# Nanobody design against a bacterial ArsR family regulator

Target, a bacterial DNA-binding transcriptional regulator of the ArsR family: MQDHDIAHALAALGHEARLGVFRLLVRAGKDGLTVGEIGTHMGLPPSTLAHHLGTLVDAGLVVQERHGRKIVNRAHYAAVRRTLAFLTDECCVGVTLTQEDAA

Starting nanobody (VHH): ELQLVESGGGLVQAGGSLTVSCAASGFTLSRFVMGWSRQAPGKERELVAAILSSGRTFYADTVKGRFTISRDNAKNTLYLQMNSLKPEDTAMYYCAKFVVRGLDIDIYWGQGTQVTVSG

The two are predicted to dock like this:
């Protein structure tokens, strides 16, 4: 995994509204959501939403699929898993599990 | 309880240097991805630097080569050394703890420390 790709993903997720869009798409599962459905749920203007989705697509965290006149947005689960696994693979050797590690 | 307390912000002239710090309590800082984000007036909050539990670091392109993230595990404190500061670096700087749970990620923020770059 290249550092550039991880930095890009962290930058994409380090925005409050954009993290919200990402979370919604992860929860939506393999069927994904249209731009209209995301906009309704998030309460975001279409132009703002298009910008956020573009950033997530550029970071490789979201894929877009055309279904007629609609664009369906889905989390790119393999890329998400790789990114999050990379962030969590940093293990403290010999450390005993404690309750303070839970968020 | 989890706490992130930023400090060290202030006024600095363009071209100058400043270090901000984040004292963490309620968790072991080195076990998590930690980062610094900033929010300038009228702008969205952006991540500028991160450090993994391994010590590996990442930087936004706008600060690469000028900013250095580091940590002192004995003091449970995160640092951001900012060199060659520009007026565009003026922002509220927030310490961040990233918590990954399966396919979800939660971000915990401190209250922030203001950095103002004049000139």
């Amino acid at each position: 995994m290249q550092d550039h790709d991880i930095a890009h993903a962290l930058a994409a997720l380090g925005h409050e509204a954009r993290l919200g869009v990402f979370r919604l798409l992860v929860r939506a599962g393999k069927d994904g959501l249209t731009v209209g459905e995301i906009g309704t749920h998030m309460g975001l203007p279409p132009s703002t939403l298009a910008h956020h989705l573009g950033t997530l697509v550029d970071a490789g965290l979201v894929v877009q699929e055309r279904h007629g006149r609609k664009i369906v947005n889905r989390a790119h689960y393999a890329a998400v898993r790789r990114t999050l696994a990379f962030l969590t693979d940093e293990c403290c050797v010999g450390v005993t599990l404690t309750q303070e590690d839970a968020a | 309880e989890l706490q992130l307390v930023e400090s060290g912000g202030g006024l600095v002239q363009a071209g100058g240097s400043l270090t901000v710090s984040c004292a963490a309590s309620g968790f072991t800082l080195s076990r998590f991805v930690m980062g610094w984000s900033r929010q300038a007036p009228g702008k969205e909050r952006e991540l500028v630097a991160a450090i993994l539990s391994s010590g590996r670091t990442f930087y936004a392109d706008t600060v690469k080569g000028r900013f250095t993230i580091s940590r002192d595990n004995a003091k449970n404190t995160l640092y951001l050394q900012m060199n060659s500061l520009k007026p565009e670096d003026t922002a509220m700087y927030y310490c961040a703890k990233f918590v990954v749970r399966g396919l979800d990620i939660d971000i915990y923020w401190g209250q922030g420390t203001q950095v103002t770059v004049s000139g």

Numbering is sequential along each chain and follows no antibody scheme. All structures and outcomes were computed, not measured, and real binding may differ.

## The site

In the starting model, the binder's CDR2 lay against target Asp3, Ile6 and Ala7 in the N-terminal helix and reached target Phe86. CDR3 ran from target Leu19 and Arg23 to a largely nonpolar patch at Leu84, Leu87 and Thr88. In the binder's framework, Glu44 met target His15 and Arg18, and Leu47 touched target Leu10.

Each round edited the baseline, meaning the best design up to that point.

## CDR2 and the contacts around target Arg23

Round 1 made S54K and F58V in CDR2 and gave a predicted gain in affinity. Binder Ser54 had no lasting partner, whereas Lys54 lay against target Asp89 and hydrogen-bonded to its backbone. Val58 kept the contacts Phe58 had made with target Asp3, Ile6 and Ala7. Lysine's longer reach may have helped, but the edits were not tested separately. Both entered the baseline.

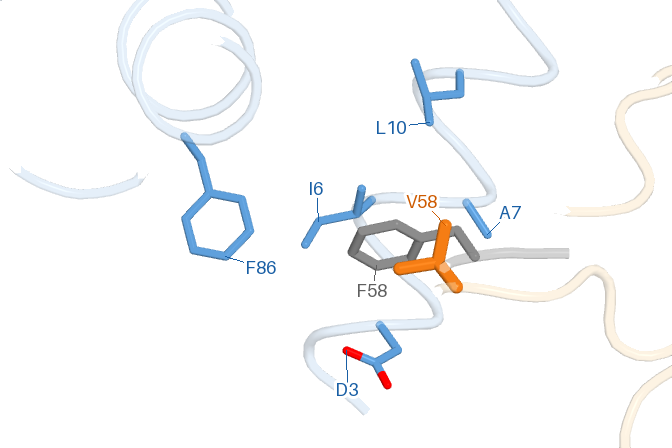
F58V beside target Asp3, Ile6 and Ala7, with the old side chain gray, the new one orange and the target's residues blue. Each close-up shows one of several predicted models, with close polar atoms joined by dashes; a bond that most other predictions lack is treated as absent in the text.

In round 2, L52H in CDR2 and D104W in CDR3 seemed to hurt predicted binding. Binder Leu52 had rested on target Phe86, and Asp104 had formed a salt bridge with target Arg23. The variant could not be placed reliably. Histidine is more polar than leucine and tryptophan has no charge to offer arginine, so either could have contributed.

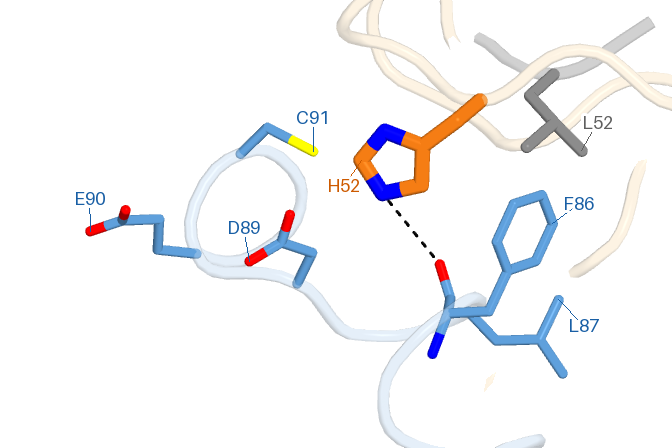
L52H near target Phe86, Leu87 and Glu90.

Round 3, R56L in CDR2 with I107D in CDR3, probably impaired binding greatly, according to the model. Binder Arg56 had paired with target Asp3 and touched Phe86, while Ile107 had covered target Leu19. No dependable pose emerged, perhaps because the edits removed a charge pair and brought a carboxylate to a nonpolar contact.

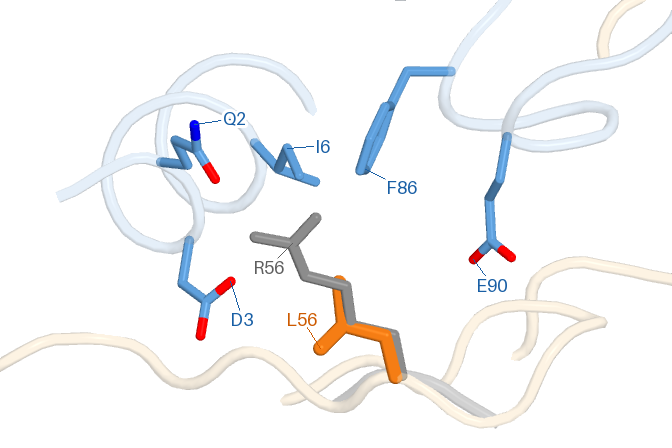
R56L laid onto the earlier design's pose, near target Asp3, Ile6 and Phe86.

The round 4 variant, V58A with D104E, showed a large loss in computed affinity. Binder Val58 had sat against target Asp3, Ile6 and Ala7, and Asp104 had paired with target Arg23. The new arrangement was uncertain. Alanine may have covered too little of the helix, or the longer glutamate may have misplaced its charge. The round 1 design remained the baseline.

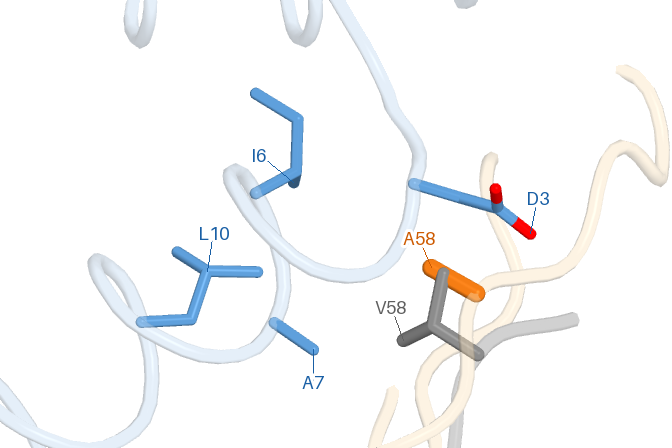
V58A facing target Asp3, Ile6, Ala7 and Leu10.

## The target's Leu84 to Glu90 stretch and Arg23

In round 5, the CDR3 edits V100M and D106E appeared to hurt modelled binding badly. Binder Val100 had contacted target Leu84 and Thr88, and Asp106 had made a salt bridge to target Arg23. Both replacements kept the chemical class but added length and flexibility. That may have spoiled the fit, though there was no trustworthy structure to check.

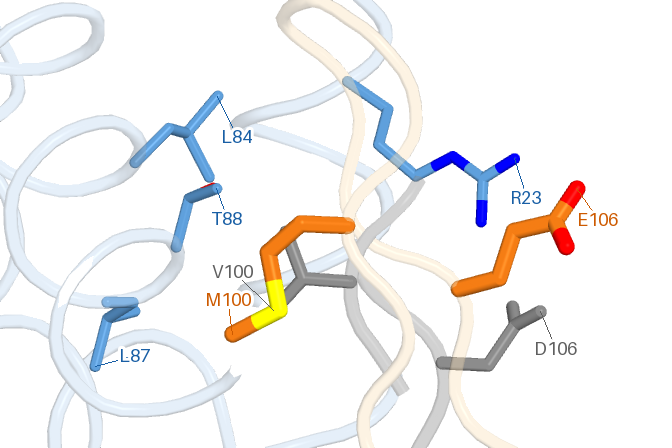
V100M and D106E with target Arg23, Leu84, Leu87 and Thr88.

Round 6, L52R in CDR2 with I105E in CDR3, was predicted to impair binding severely. Binder Leu52 had touched target Phe86, and Ile105 had made a backbone hydrogen bond with target Arg23. The variant found no clear position. Charged groups are costly to remove from water, which could explain a poor result when they replace nonpolar interface residues.

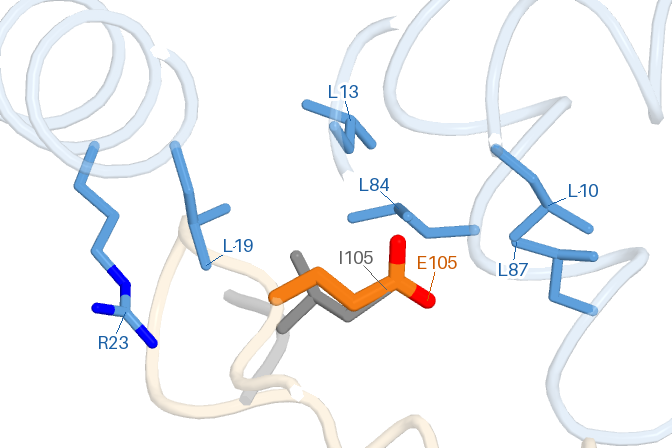
I105E laid onto the earlier design's pose, among target Leu13, Leu19, Arg23 and Leu84.

Round 7 introduced K54R and V100F, with a gain in predicted affinity. Binder residue 54 gave up its contacts with target Asp89 and leaned on Glu90. Phe100 kept target Leu84 and Thr88 and added Leu87. Nearby, binder Leu103 reached target Val80, and Ile105 reached target Leu19 and Phe22.

Binder Val33 lost target Leu87, Leu52 lost target Phe86, and Asp104 lost its salt bridge to target Arg23. Fuller nonpolar packing by CDR3 may have outweighed these losses, but neither edit could be credited alone. Both were carried forward.

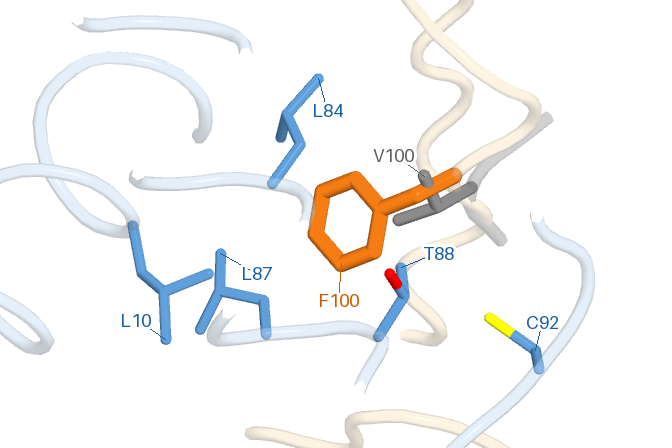
V100F beside target Leu84, Leu87 and Thr88.

In round 8, R54S and F100L seemed to do major harm to computed binding. Binder Arg54 had lain against target Glu90, and Phe100 against target Leu84, Leu87 and Thr88. The new contacts could not be established. Serine's short reach and leucine's different shape were both possible causes.

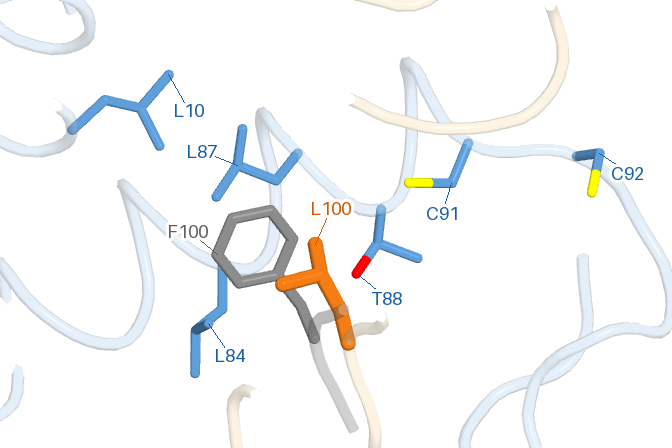
F100L with target Leu84, Leu87, Thr88 and Cys91.

## The target's N-terminal helices and cysteine loop

Round 9, R56V with V58F, probably weakened binding, going by the prediction. Binder Arg56 had hydrogen-bonded to the backbone of target Met1, paired with Asp3 and touched Ile6. Val56 held no consistent contact. Phe58 kept valine's partners and added target Leu10 and Phe86.

The binder also shifted. Its Leu52 regained target Phe86, but Glu44 lost a hydrogen bond to target His51, Leu47 left target Ala7, and Ile105 left target Phe22. The extra aromatic packing apparently did not make up for what was lost.

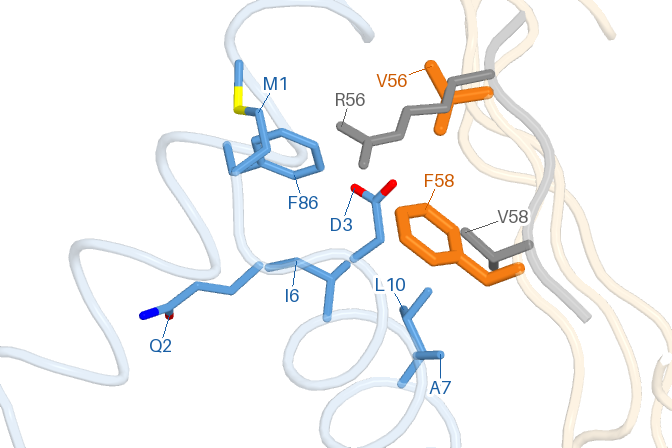
V58F and R56V near target Met1, Asp3, Ile6, Leu10 and Phe86.

The round 10 variant, F98N with I105L in CDR3, had a large predicted loss in affinity. Binder Phe98 had covered target Leu10. Ile105 had nestled among target Leu13, Leu19, Phe22 and Leu84 while keeping its backbone hydrogen bond with Arg23. The pose became unreliable. Asparagine may have been too polar, or leucine's branching may have suited the cluster poorly.

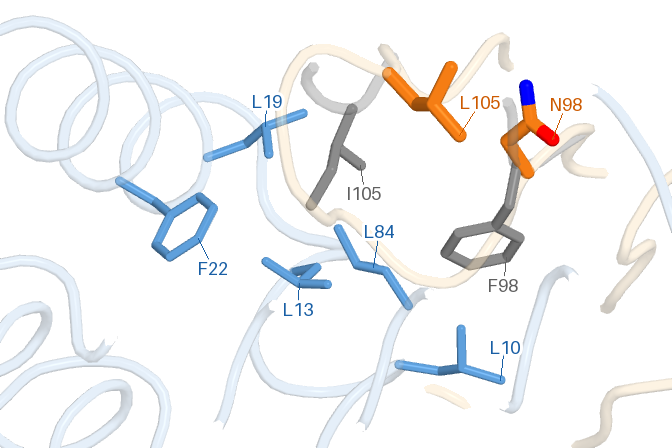
I105L and F98N laid onto the earlier design's pose, with target Leu10, Leu13, Leu19 and Phe22.

In round 11, S53Y in CDR2 and F98Y in CDR3 seemed to matter little for predicted binding. Binder Ser53 had touched target Cys91 and hydrogen-bonded to the backbone of Glu90 and Cys91. Tyr53 instead rested on target Asp89 and Cys92, possibly an even trade. Tyr98 retained the aromatic ring and the contact with target Leu10. Neither edit was kept.

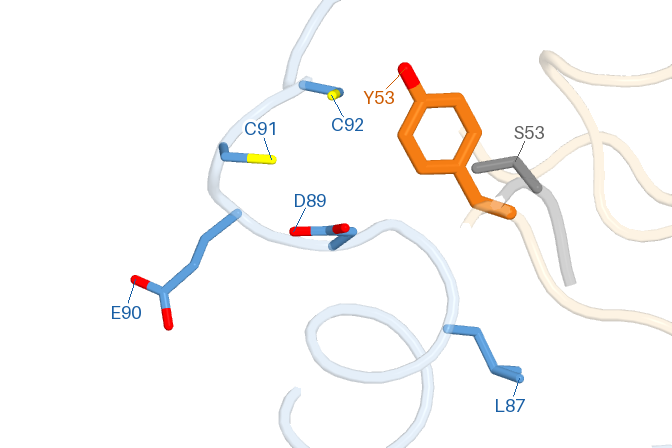
S53Y beside target Asp89, Glu90, Cys91 and Cys92.

Round 12, R56K with I105L, was expected from the model to impair binding sharply. Binder Arg56 had engaged target Met1, Asp3 and Ile6, and Ile105 the nonpolar cluster around target Leu19. No credible pose resulted. Lysine keeps the charge but lacks arginine's broad hydrogen-bonding group. I105L had also featured in round 10, which made it a suspect without isolating it.

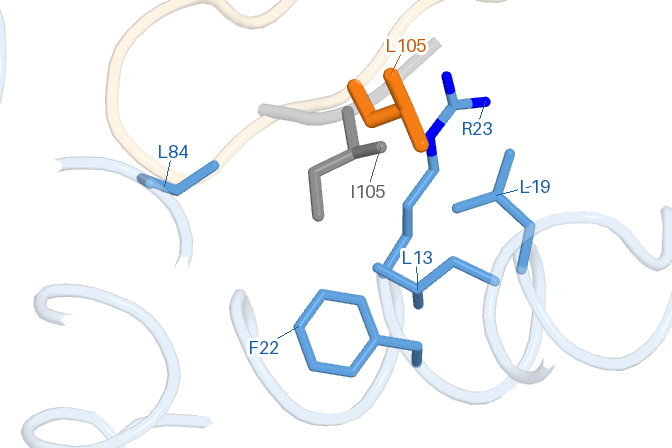
I105L among target Leu13, Leu19, Phe22, Arg23 and Leu84.

Round 13 combined A50R in CDR2 with I107F in CDR3, for a large drop in modelled affinity. Binder Ala50 had only grazed target Leu10, and Ile107 had sat on target Leu19. The variant's placement was unresolved. Either larger residue could have crowded the interface, and arginine would also have brought charge to a nonpolar surface.

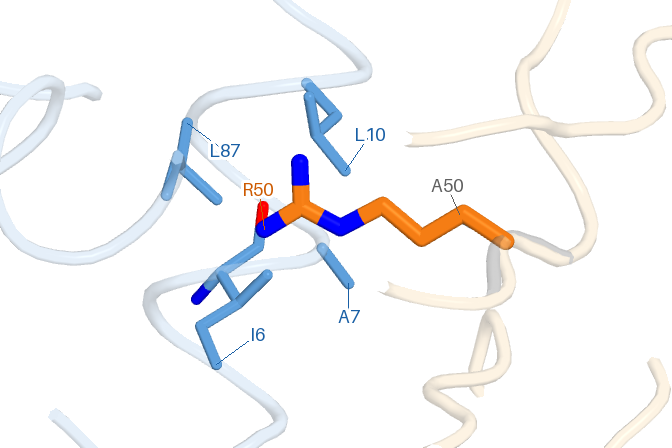
A50R laid onto the earlier design's pose, near target Ile6, Ala7, Leu10 and Leu87.

## The target's nonpolar face and C-terminal segment

In round 14, R54N and F100L appeared very damaging to predicted binding. As in round 8, the edits replaced the binder residues on target Glu90 and the Leu84 patch, and the pose was left in doubt. Leu100 came with the loss of Arg54 both times, so their effects could not be separated.

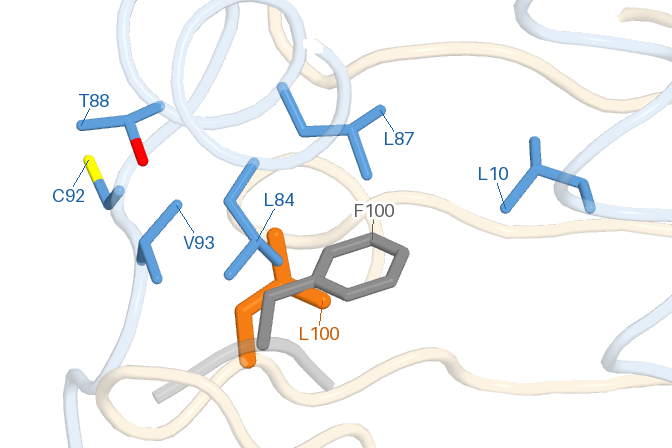
F100L near target Leu84, Leu87, Thr88 and Val93.

Round 15, R31K in CDR1 with I105W in CDR3, probably impaired binding heavily, as modelled. Binder Arg31 had merely brushed target Cys91 and Cys92, whereas Ile105 had lain among target Leu13, Leu19, Phe22 and Leu84. Crowding by tryptophan seemed the likelier cause, although no reliable complex showed it.

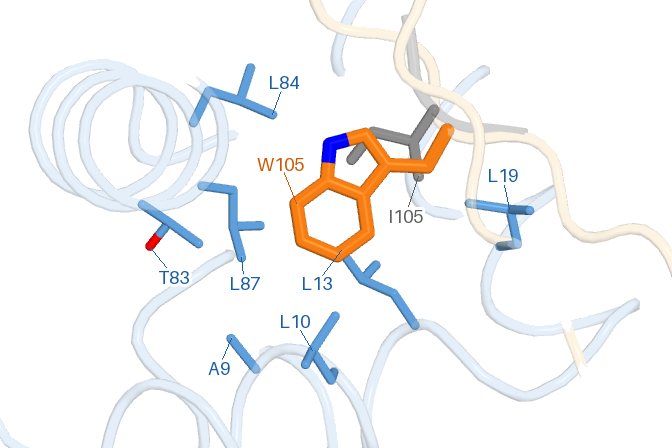
I105W with target Leu10, Leu13, Leu19 and Leu84.

The round 16 variant, V33Y in CDR1 with S53R in CDR2, showed a steep loss in computed affinity. Binder Val33 had touched target Leu10, and Ser53 had bonded to the target backbone at Glu90 and Cys91. The new geometry was uncertain. Position 53 had accepted tyrosine in round 11, so arginine's charge or bulk at position 33 seemed more plausible than size at 53 alone.

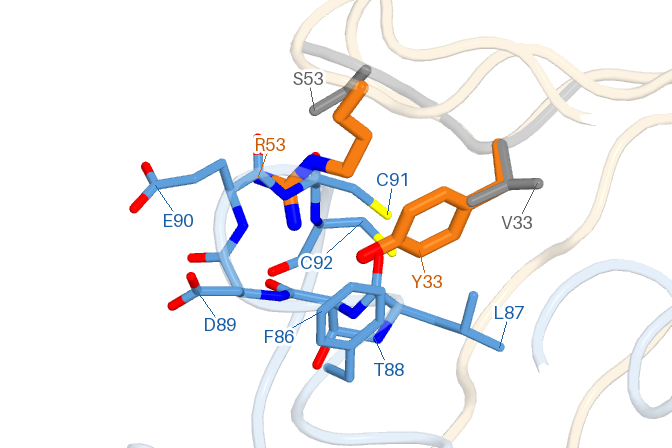
S53R and V33Y laid onto the earlier design's pose, along target Phe86 to Cys92.

In round 17, R31L in CDR1 and R101V in CDR3 seemed to hurt predicted binding greatly. Binder residue 31 went from skimming target Cys91 and Cys92 to skimming Cys91 and Val93, and residue 101 had no stable contact in either form. Binder Arg56 exchanged target Ile6 for Phe86. These small changes did not explain the loss. The baseline was still the round 7 design.

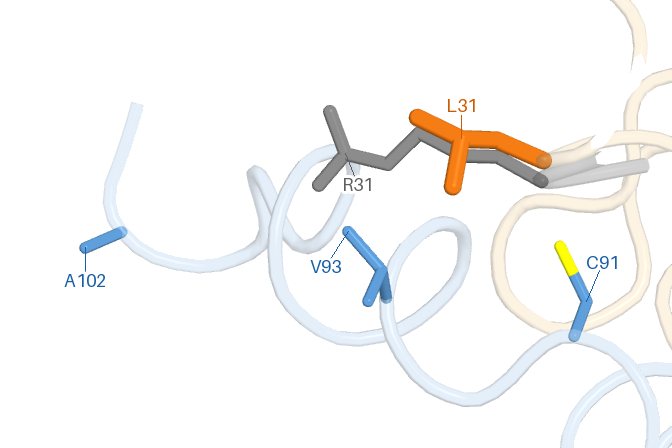
R31L near target Cys91, Val93 and Ala102.

Round 18, F100V with G102L in CDR3, probably improved binding, by the model's estimate. Binder Val100 kept target Leu84 and Leu87 but lost Thr88. Leu102, like the glycine before it, made only glancing contact with target Leu84. Binder Asp104 recovered its packing and salt bridge with target Arg23, and Ile107 gained target Gly14. Binder Leu103 left target Val80, and Ile105 left target Phe22 and Leu84. Replacing a flexible glycine may have favored a different loop shape, but that edit was not isolated. Both edits were kept.

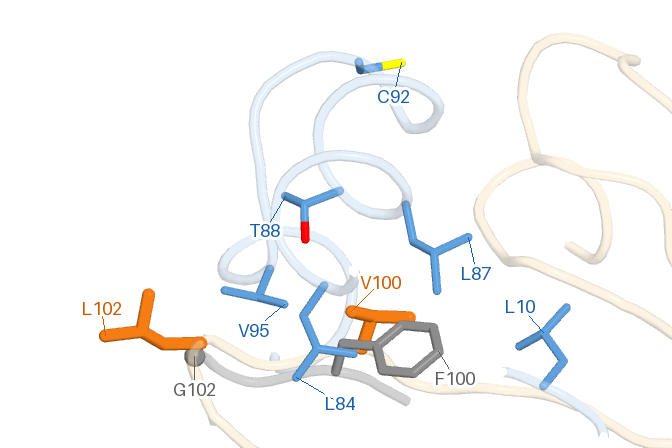
F100V and G102L beside target Leu84, Leu87 and Thr88.

## The whole interface

The best design overall came from round 18: ELQLVESGGGLVQAGGSLTVSCAASGFTLSRFVMGWSRQAPGKERELVAAILSRGRTVYADTVKGRFTISRDNAKNTLYLQMNSLKPEDTAMYYCAKFVVRLLDIDIYWGQGTQVTVSG

It differed from the start by S54R, F58V and G102L, with position 100 back at valine. It was predicted to bind far better than the starting nanobody, and its interface was modelled with confidence.

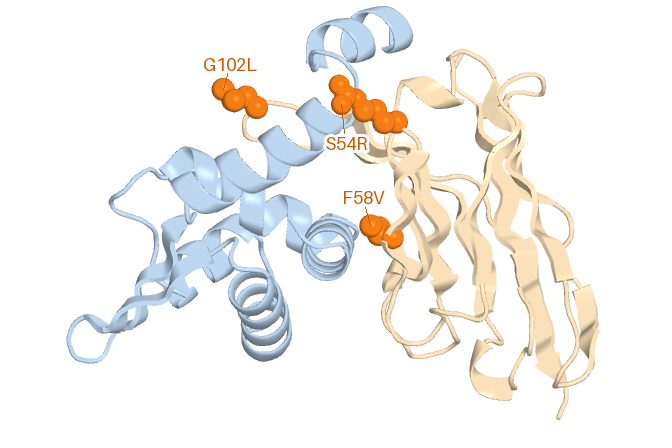
The final complex, with the target pale blue, the binder pale orange and the side chains that differ from the start as orange spheres.

The predictions favored a closely fitted nonpolar center. Binder Val33 and an aromatic residue at 98 met target Leu10, Leu52 met target Ile6 and Leu87, and Ile105 and Ile107 covered target Leu13 and Leu19. Valine sufficed at binder position 58. Valine or phenylalanine at 100 suited the target's Leu84 patch, and the best design combined Val100 with Leu102.

Around that center, they favored complementary polar contacts: binder Arg56 with target Asp3, Glu44 with target Arg18, and Asp104 and Asp106 with target Arg23. A long, basic side chain at binder position 54, near target Asp89 and Glu90, was present in every improved design.

The predictions disfavored variants that put charge into nonpolar contacts, added bulk at binder positions 33, 50, 105 or 107, replaced Arg56, or removed Arg31 and Arg101 together. Even aspartate to glutamate and isoleucine to leucine accompanied large predicted losses. Because every edit was made as part of a pair, these preferences at single positions remain inferences.